Side chains at a nanobody interface

The target is a DUF4286 domain-containing protein from Archangiaceae.

Target sequence: MKTALYSVTIEVAPGSEEAWNRWHEDIHVPEVLRQPGFLRCRKWKDTAKAADGWVRYVCHFELTSLEAVEHYVASDAAKHLRAESDKHFGYVTRPSRAVLTEVASFG

Starting nanobody, numbered sequentially along the chain: EVQLVESGGGLVQPGRSLTLSCAASGSTSSTNRMGWYRQAPGKQRELVAAIGSEQGFLADSVKGRFTISRDNAKNSIYLQMNSLRPEDTALYYCARREPDWTNTYYWGQGTQVTVSS

Predicted structure:
Amino acid sequence: MKTALYSVTIEVAPGSEEAWNRWHEDIHVPEVLRQPGFLRCRKWKDTAKAADGWVRYVCHFELTSLEAVEHYVASDAAKHLRAESDKHFGYVTRPSRAVLTEVASFG
Amino acid sequence: EVQLVESGGGLVQPGRSLTLSCAASGSTSSTNRMGWYRQAPGKQRELVAAIGSEQGFLADSVKGRFTISRDNAKNSIYLQMNSLRPEDTALYYCARREPDWTNTYYWGQGTQVTVSS
């Protein structure tokens, strides 16, 4: 069984980081992790800012399989969770995503 | 196809006020994810103000001087600019980000604000 990565990148307006992070970490991510197929999330902050000064965060959600990622993305739960994020912070965030499978590991 | 039309720019002396308006037309559902950006010569375009369903955002450089508001019946947002400074001189754009994760924006043509003696 191969796990897959659902990578979500969120750029946040500089003055909104504290409020967004509090909500994102305390409310949103835990709710996402309760959905079927989610194993864990690691949240990263890019040490460089975007050209326009926004701050970039990356969430690496690991799921049990590629099929689990595809199922989640198409689910009503995911639609609701994206709508909640848009409702609360859509005016100060710029989200994007990638769905990744591992081709090799080293170490 | 969303069209955004800005108005209200002009030449004013320091310390004066202007109100910018942005009317959205076409397929629109709300004024959410709309905001004002500005670009001064030789600088990057920057977010000045944005309006969400319950709150607004103002950049630190304009807090206490600018306010953002909406009129949903007119599908419009407004930027009230008080105590204008020469540093506020820029081309001001209204913009709307689509909620899909494609980073698609609709931009107006811009309205010039010039603050000069």
């Amino acid at each position: 069984m191969k796990t897959a990565l659902y990578s979500v990148t969120i750029e946040v307006a500089p003055g909104s980081e504290e409020a967004w992070n509090r909500w994102h970490e305390d409310i949103h991510v835990p709710e996402v992790l309760r959905q079927p197929g989610f194993l864990r999330c690691r949240k990263w902050k890019d040490t460089a800012k975007a050209a326009d000064g926004w701050v970039r965060y990356v969430c690496h959600f690991e799921l049990t399989s590629l099929e689990a990622v595809e199922h989640y993305v198409a689910s009503d739960a995911a639609k609701h969770l994206r709508a909640e994020s848009d409702k609360h912070f859509g005016y100060v965030t710029r989200p994007s995503r990638a769905v990744l499978t591992e081709v090799a590991s080293f170490g | 196809e969303v069209q955004l039309v800005e108005s209200g720019g002009g030449l004013v002396q320091p310390g004066r006020s202007l109100t910018l308006s942005c009317a959205a037309s076409g397929s629109t559902s709300s004024t959410n994810r709309m905001g004002w950006y500005r670009q001064a010569p030789g600088k990057q375009r920057e977010l000045v103000a944005a309006i969400g369903s319950e709150q607004g955002f103002l950049a630190d450089s304009v807090k206490g001087r600018f306010t953002i508001s909406r009129d949903n019946a007119k599908n419009s947002i407004y930027l009230q600019m008080n105590s204008l400074r020469p540093e506020d001189t820029a081309l001001y754009y209204c913009a709307r980000r689509e909620p899909d994760w494609t980073n698609t924006y609709y931009w107006g043509q811009g309205t010039q604000v010039t603050v000069s003696s």

All structures and outcomes here come from computation, and none has been measured experimentally.

Problem. The binder's R97, in CDR3, forms a salt bridge with target D86 and hydrogen bonds to the backbone of target G90 and T93. What does R97N do?

Solution. The mutant scores far below the parent sequence, and no reliable complex emerges. Asparagine probably lacks the reach and charge to tie these sites together.

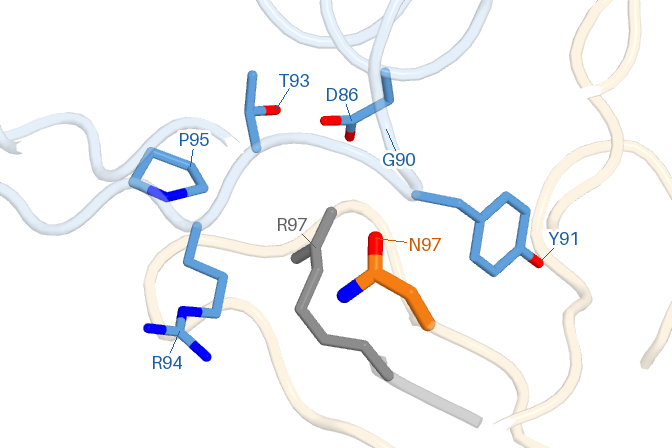
R97N near target D86, G90 and T93, with the old side chain gray, the new one orange and target residues blue. Here and below, any dashes link polar atoms that lie close in one sampled model; only those that persist from model to model count as bonds in the text.

Problem. In CDR2, I51 and G52 graze target Y91, while W101 in CDR3 lies against target V8, R82, P95, S96 and R97. How does I51L/G52F/W101V fare?

Solution. The predicted effect is strongly negative, leaving the binder's placement uncertain. Losing the broad indole or crowding CDR2 could each be responsible.

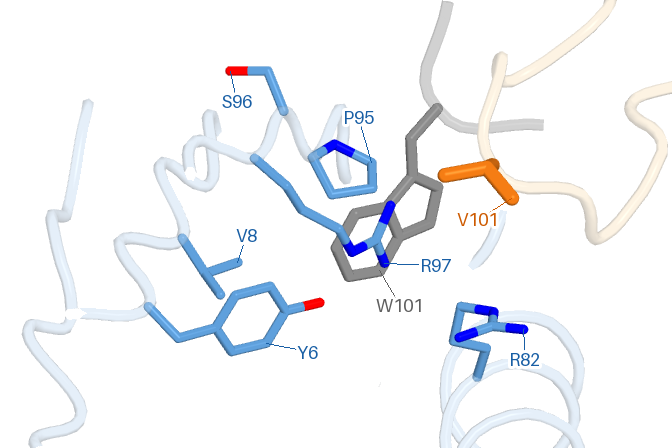
W101V among target V8, R82, P95, S96 and R97.

Problem. R33 in CDR1 touches target G90 and, like binder R97, pairs with target D86. N103 in CDR3 skims target R94, P95 and S96. What follows from R33N/R97Y/N103S?

Solution. Predicted affinity is much lower, with no dependable pose. Removing both positive partners of target D86 is a plausible cause.

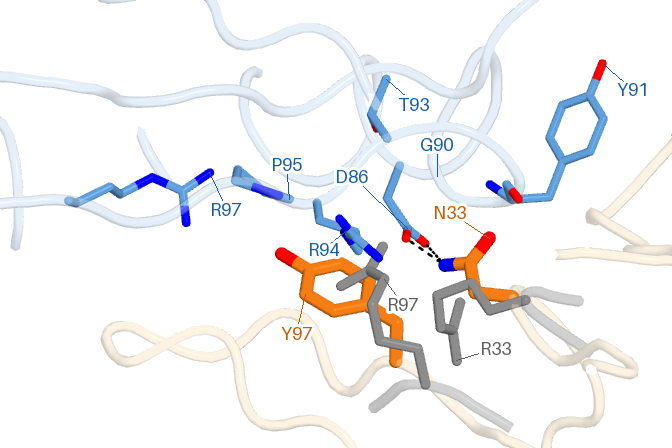
R97Y and R33N near target D86, G90 and T93.

Problem. Suppose only binder W101 changes, giving up the ring that spans target V8, R82 and P95 through R97. Can W101E do its job?

Solution. The modelled interface deteriorates. E101 forms a salt bridge with target R97, and binder N103 bonds to the backbone of target P95, but these apparently cannot replace broad aromatic packing.

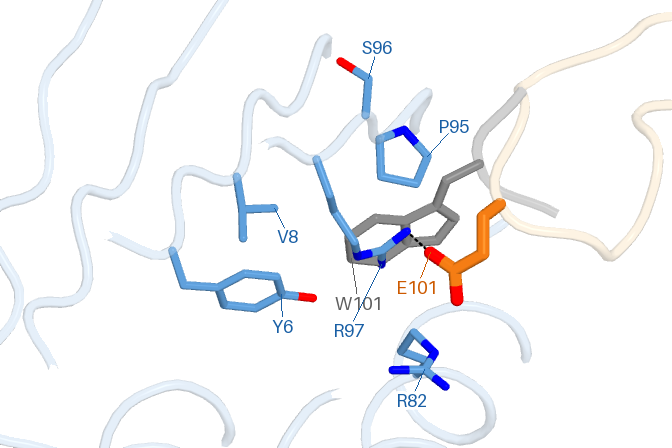
W101E beside target R82, P95 and R97.

Problem. Binder N103 only brushes the target strand from R94 to S96. What does N103S do alone?

Solution. It is predicted to improve binding, and the mutant becomes the parent sequence. S103 rests against target R94 and hydrogen bonds to the backbone of P95, suggesting that a short hydroxyl side chain suits this strand. Binder W101 trades target V8, R82 and P95 for Y6 and V73, and framework Q44 meets target A51.

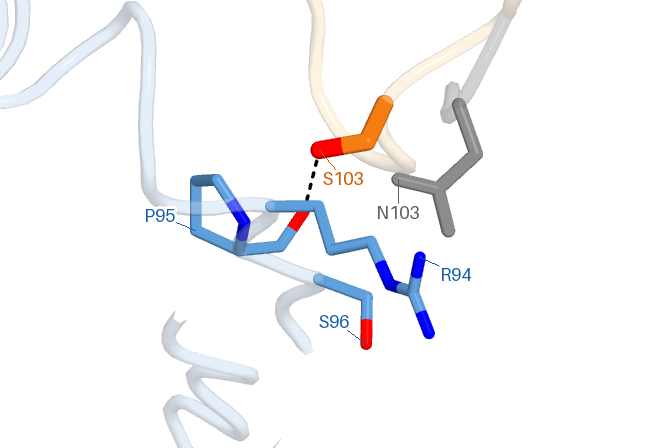
N103S beside target R94, P95 and S96.

Problem. In CDR2, E54 has no lasting contact and G56 grazes target Y91. T102 in CDR3 lightly touches target P95 and S96. Where does E54T/G56T/T102N land?

Solution. It scores above the parent sequence and replaces it. N102 sits against target S96 and bonds to the backbone of target R97. Further hydrogen bonds join the binder's W101 backbone to target R97, and binder Q55 to the target's K87 backbone. Neither threonine adds a contact, so the new amide may matter most, though it is not tested alone.

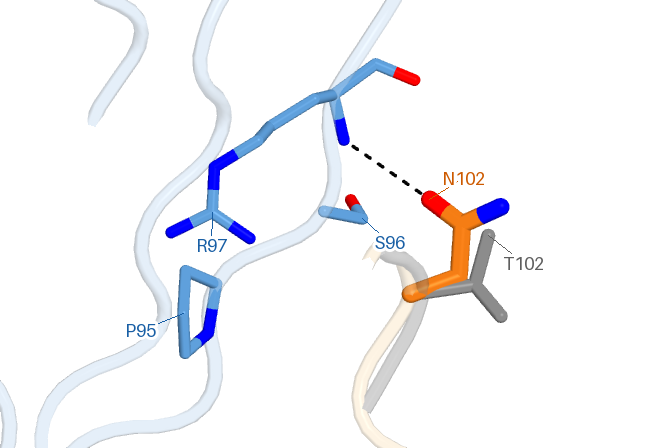
T102N beside target P95, S96 and R97.

Problem. Binder R33 pairs with target D86, F57 in CDR2 covers target Y91 and V92, and P99 in CDR3 just reaches D86. What comes of R33N/F57H/P99N?

Solution. Predicted affinity is higher, and all three substitutions enter the parent sequence. N33 hydrogen bonds to target D86 and the Y91 backbone, H57 keeps both ring contacts, and N99 settles against D86. Close polar contacts may compensate for the lost salt bridge, but the credit cannot be divided.

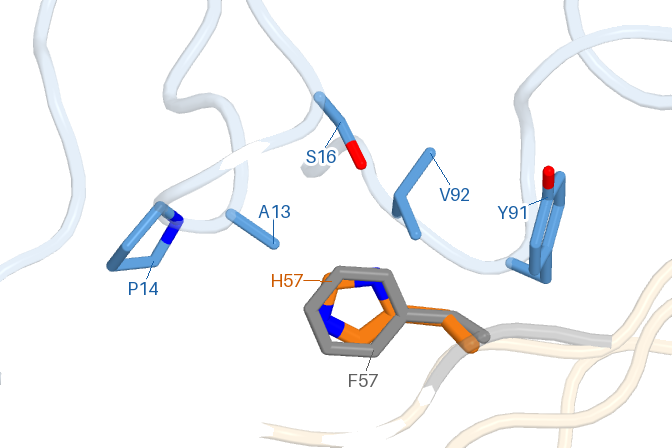
F57H against target Y91 and V92.

Problem. S53 in CDR2 grazes target K87. In CDR3, N102 holds target S96 and the R97 backbone, and Y105 leans on target R94. What about S53M/N102Y/Y105W?

Solution. The predicted effect is negative. W105 still meets target R94, but M53 and Y102 find no stable partner. The missing hydrogen bond from N102 is a likely contributor.

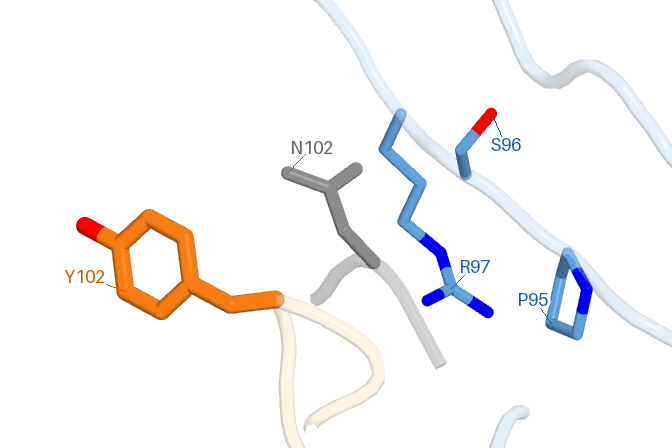
N102Y near target P95, S96 and R97.

Problem. D100 in CDR3 bonds to target R97 through its own backbone. How does the interface respond to D100Y?

Solution. The modelled interface deteriorates sharply. Y100 keeps that bond, adds one to target T93, and contacts target S85, D86, G90 and P95. However, binder Q55 loses its bonds to target K87 and H88, and binder R97 leaves target R94. The ring seems to gain its contacts by disturbing others.

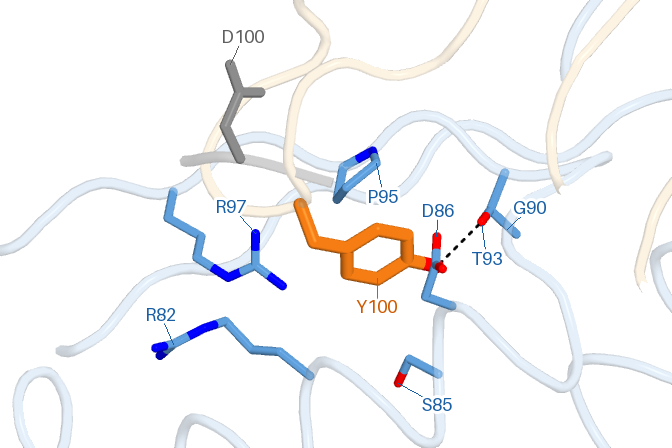
D100Y among target S85, D86, G90, T93 and P95.

Problem. Binder N33 bonds to target D86 and Y91, binder S103 bonds to target P95, and binder Y105 covers target R94. What does N33Q/S103D/Y105G bring?

Solution. This mutant is predicted to impair binding greatly. D103 gains a salt bridge with target R97 but lacks the P95 bond, Q33 bonds to the target's G90 backbone instead, and G105 loses contact. Several losses probably outweigh one new charge pair.

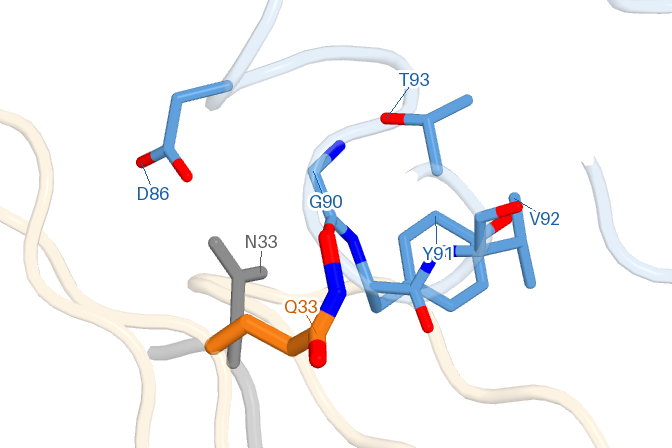
N33Q near target D86, G90 and Y91.

Problem. T31 in CDR1 skims target D86, which binder N99 also contacts. Q55 in CDR2 lies on target Y91 and bonds to the backbone of K87 and H88. How does T31N/Q55F/N99H compare?

Solution. It scores far below the parent sequence and cannot be placed reliably. Phenylalanine cannot make glutamine's hydrogen bonds, which may be part of the reason.

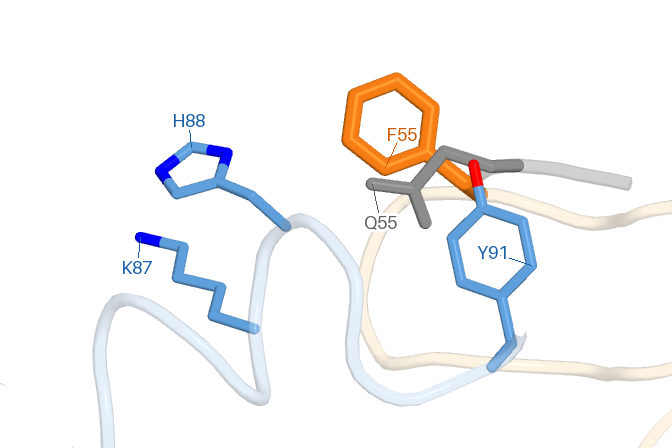
Q55F near target K87, H88 and Y91.

Problem. Binder S53 brushes target K87, binder H57 meets target Y91 and V92, and binder R97 links target D86, G90 and T93. What happens with S53A/H57F/R97Y?

Solution. Predicted affinity is lower. A53 has no lasting partner, F57 adds target P14, and Y97 merely rests on target Y91. Binder N99 now bonds to target D86 and G90, perhaps cushioning the loss of arginine.

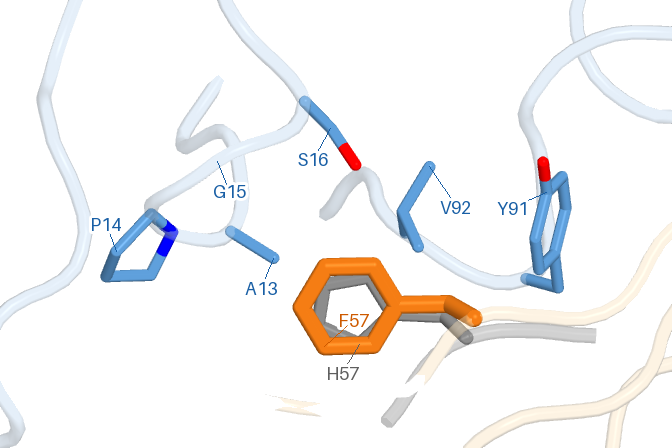
H57F beside target P14, Y91 and V92.

Problem. Take three CDR3 residues: R97, paired with target D86; S103, bonded to target P95; and Y105, against target R94. What is the effect of R97Q/S103E/Y105F?

Solution. The predicted effect is heavily negative. Q97 retains only the bond to target T93, while F105 stays on target R94. E103 pairs with target R97 but also approaches target D86, so an attraction to that aspartate appears to give way to repulsion.

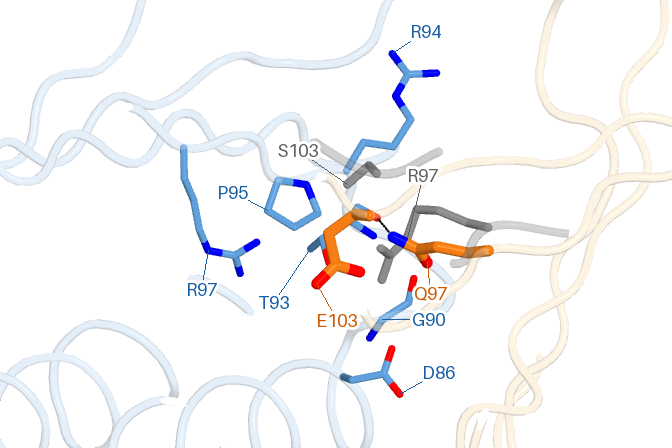
R97Q and S103E near target D86, T93, P95 and R97.

Problem. Binder I51 grazes target Y91, the binder's D100 backbone bonds to target R97, and binder Y105 contacts target R94. Where does I51Y/D100R/Y105W stand?

Solution. It scores far below the parent sequence. Y51 and W105 touch what their predecessors did, but R100 hardly reaches target R97, and bonds from binder N33 to target D86 and binder Q55 to target K87 vanish. Arginine's length or charge may be unsettling the loop.

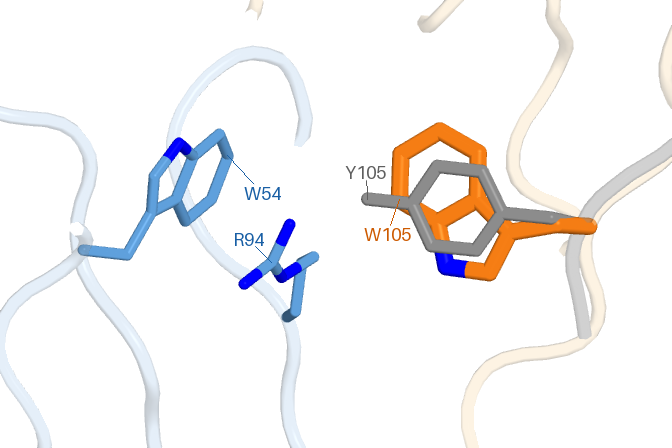
Y105W near target W54 and R94.

Problem. Binder T31 lightly touches target D86, binder Q55 holds the backbone of target K87 and H88, and E98 in CDR3 has no regular partner. What does T31S/Q55G/E98D do?

Solution. It is predicted to impair binding. S31 gains a hydrogen bond to target D86 and D98 remains unengaged, while G55 only skims target Y91. Losing glutamine's hold on the helix end probably costs more than serine supplies.

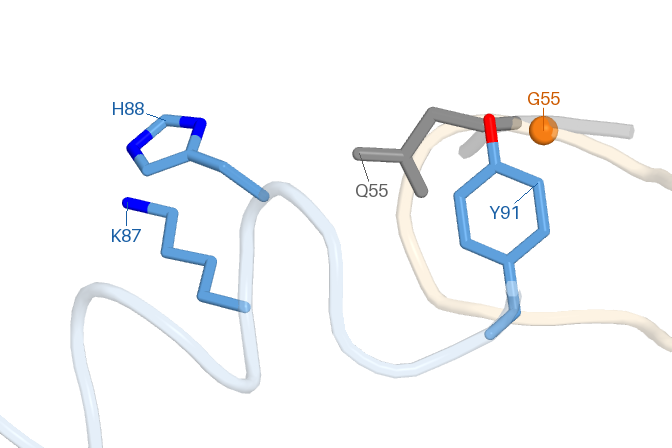
Q55G beside target K87, H88 and Y91.

Problem. Binder S53 grazes target K87, binder R97 bridges to target D86, and binder W101 spreads across target Y6, V73, R97 and V99. How does S53K/R97V/W101L turn out?

Solution. Predicted affinity is far lower. K53 and V97 scarcely touch the target, and L101 reaches only target R82 and R97. Binder N99 and D100 gain polar contacts, apparently too little to replace the arginine network and the indole.

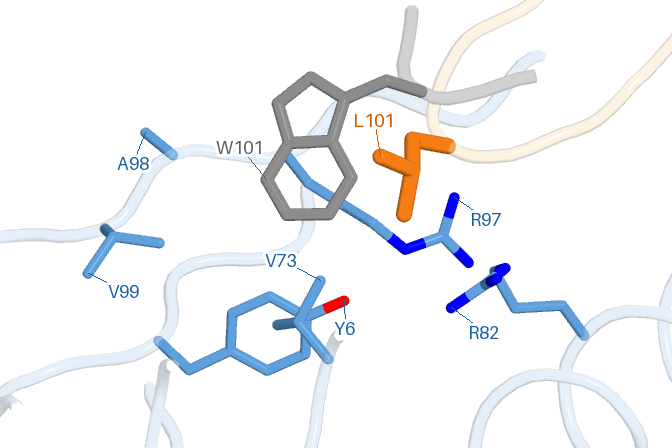
W101L among target Y6, V73, R82, R97 and V99.

Problem. Binder D100 uses its backbone to bond to target R97. D100E keeps the charge and adds one methylene. What should we expect?

Solution. The modelled interface deteriorates severely. E100 keeps the bond and reaches target R82 and D86, yet binder Q55 releases target K87 and H88, and binder R97 leaves target R94. The same losses accompany tyrosine, suggesting that this position needs a short side chain.

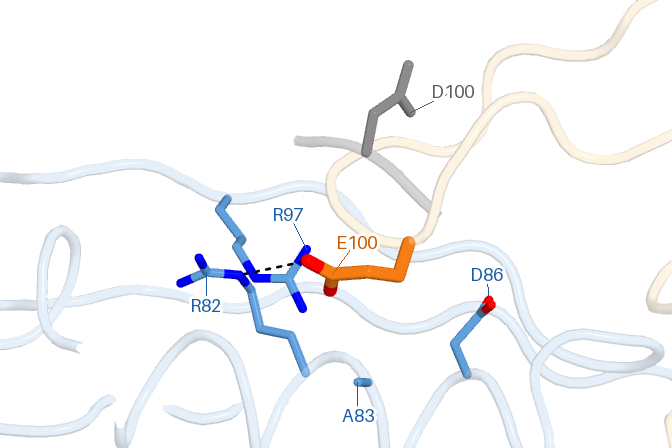
D100E near target R82, D86 and R97, with the old binder overlaid on the new pose.

Problem. Binder N33 bonds to target D86 and Y91, A50 in CDR2 sits against Y91, and binder S103 bonds to target P95. What results from N33H/A50L/S103M?

Solution. The predicted effect is strongly negative. H33 keeps the D86 bond but loses the one to Y91, L50 shifts to target W54 and V92, and M103 touches P95 without bonding. Larger side chains may fit these close approaches poorly, though none is isolated here.

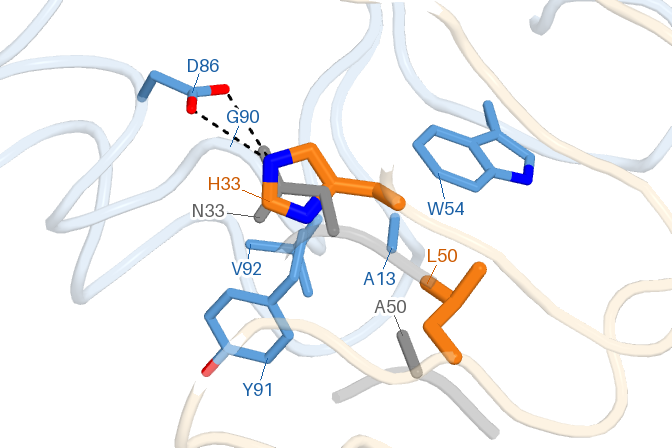
N33H and A50L near target W54, D86, Y91 and V92.

The best design carries R33N/E54T/G56T/F57H/P99N/T102N/N103S. It scores far above the starting nanobody, and its interface is predicted with confidence.

Final sequence: EVQLVESGGGLVQPGRSLTLSCAASGSTSSTNNMGWYRQAPGKQRELVAAIGSTQTHLADSVKGRFTISRDNAKNSIYLQMNSLRPEDTALYYCARRENDWNSTYYWGQGTQVTVSS

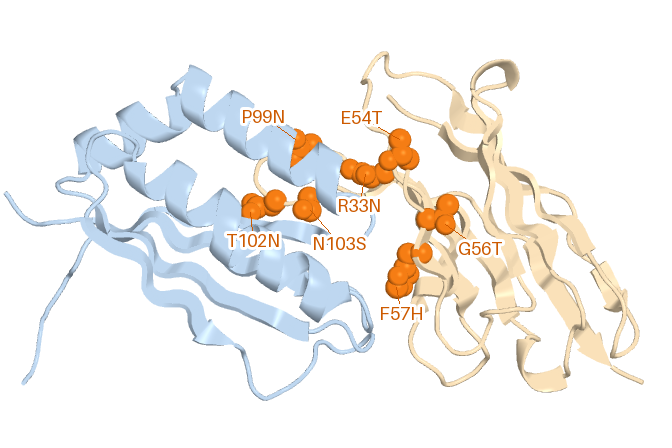
The whole final complex, with the target pale blue, the binder pale orange and side chains that differ from the start as orange spheres.

What, then, does this target want? The predictions favor arginine at binder position 97, joining target D86 to the backbone of G90 and T93, and tryptophan at binder position 101, covering target Y6, V73, R97 and V99. They favor compact polar residues, binder N102 and S103, along the backbone of the target strand from P95 to R97. Around target D86 through V92, the preferred binder combination has amides at 33, 55 and 99, a small A50 and a ring at 57. Binder Y105 covers target R94, while framework Q44 and L47 meet target A51 and W54.

The predictions argue against replacing binder R97 or W101, enlarging binder D100, or trading hydrogen bonds to the target backbone for bulk or a new salt bridge. A contact gained in one place has to be weighed against those lost elsewhere.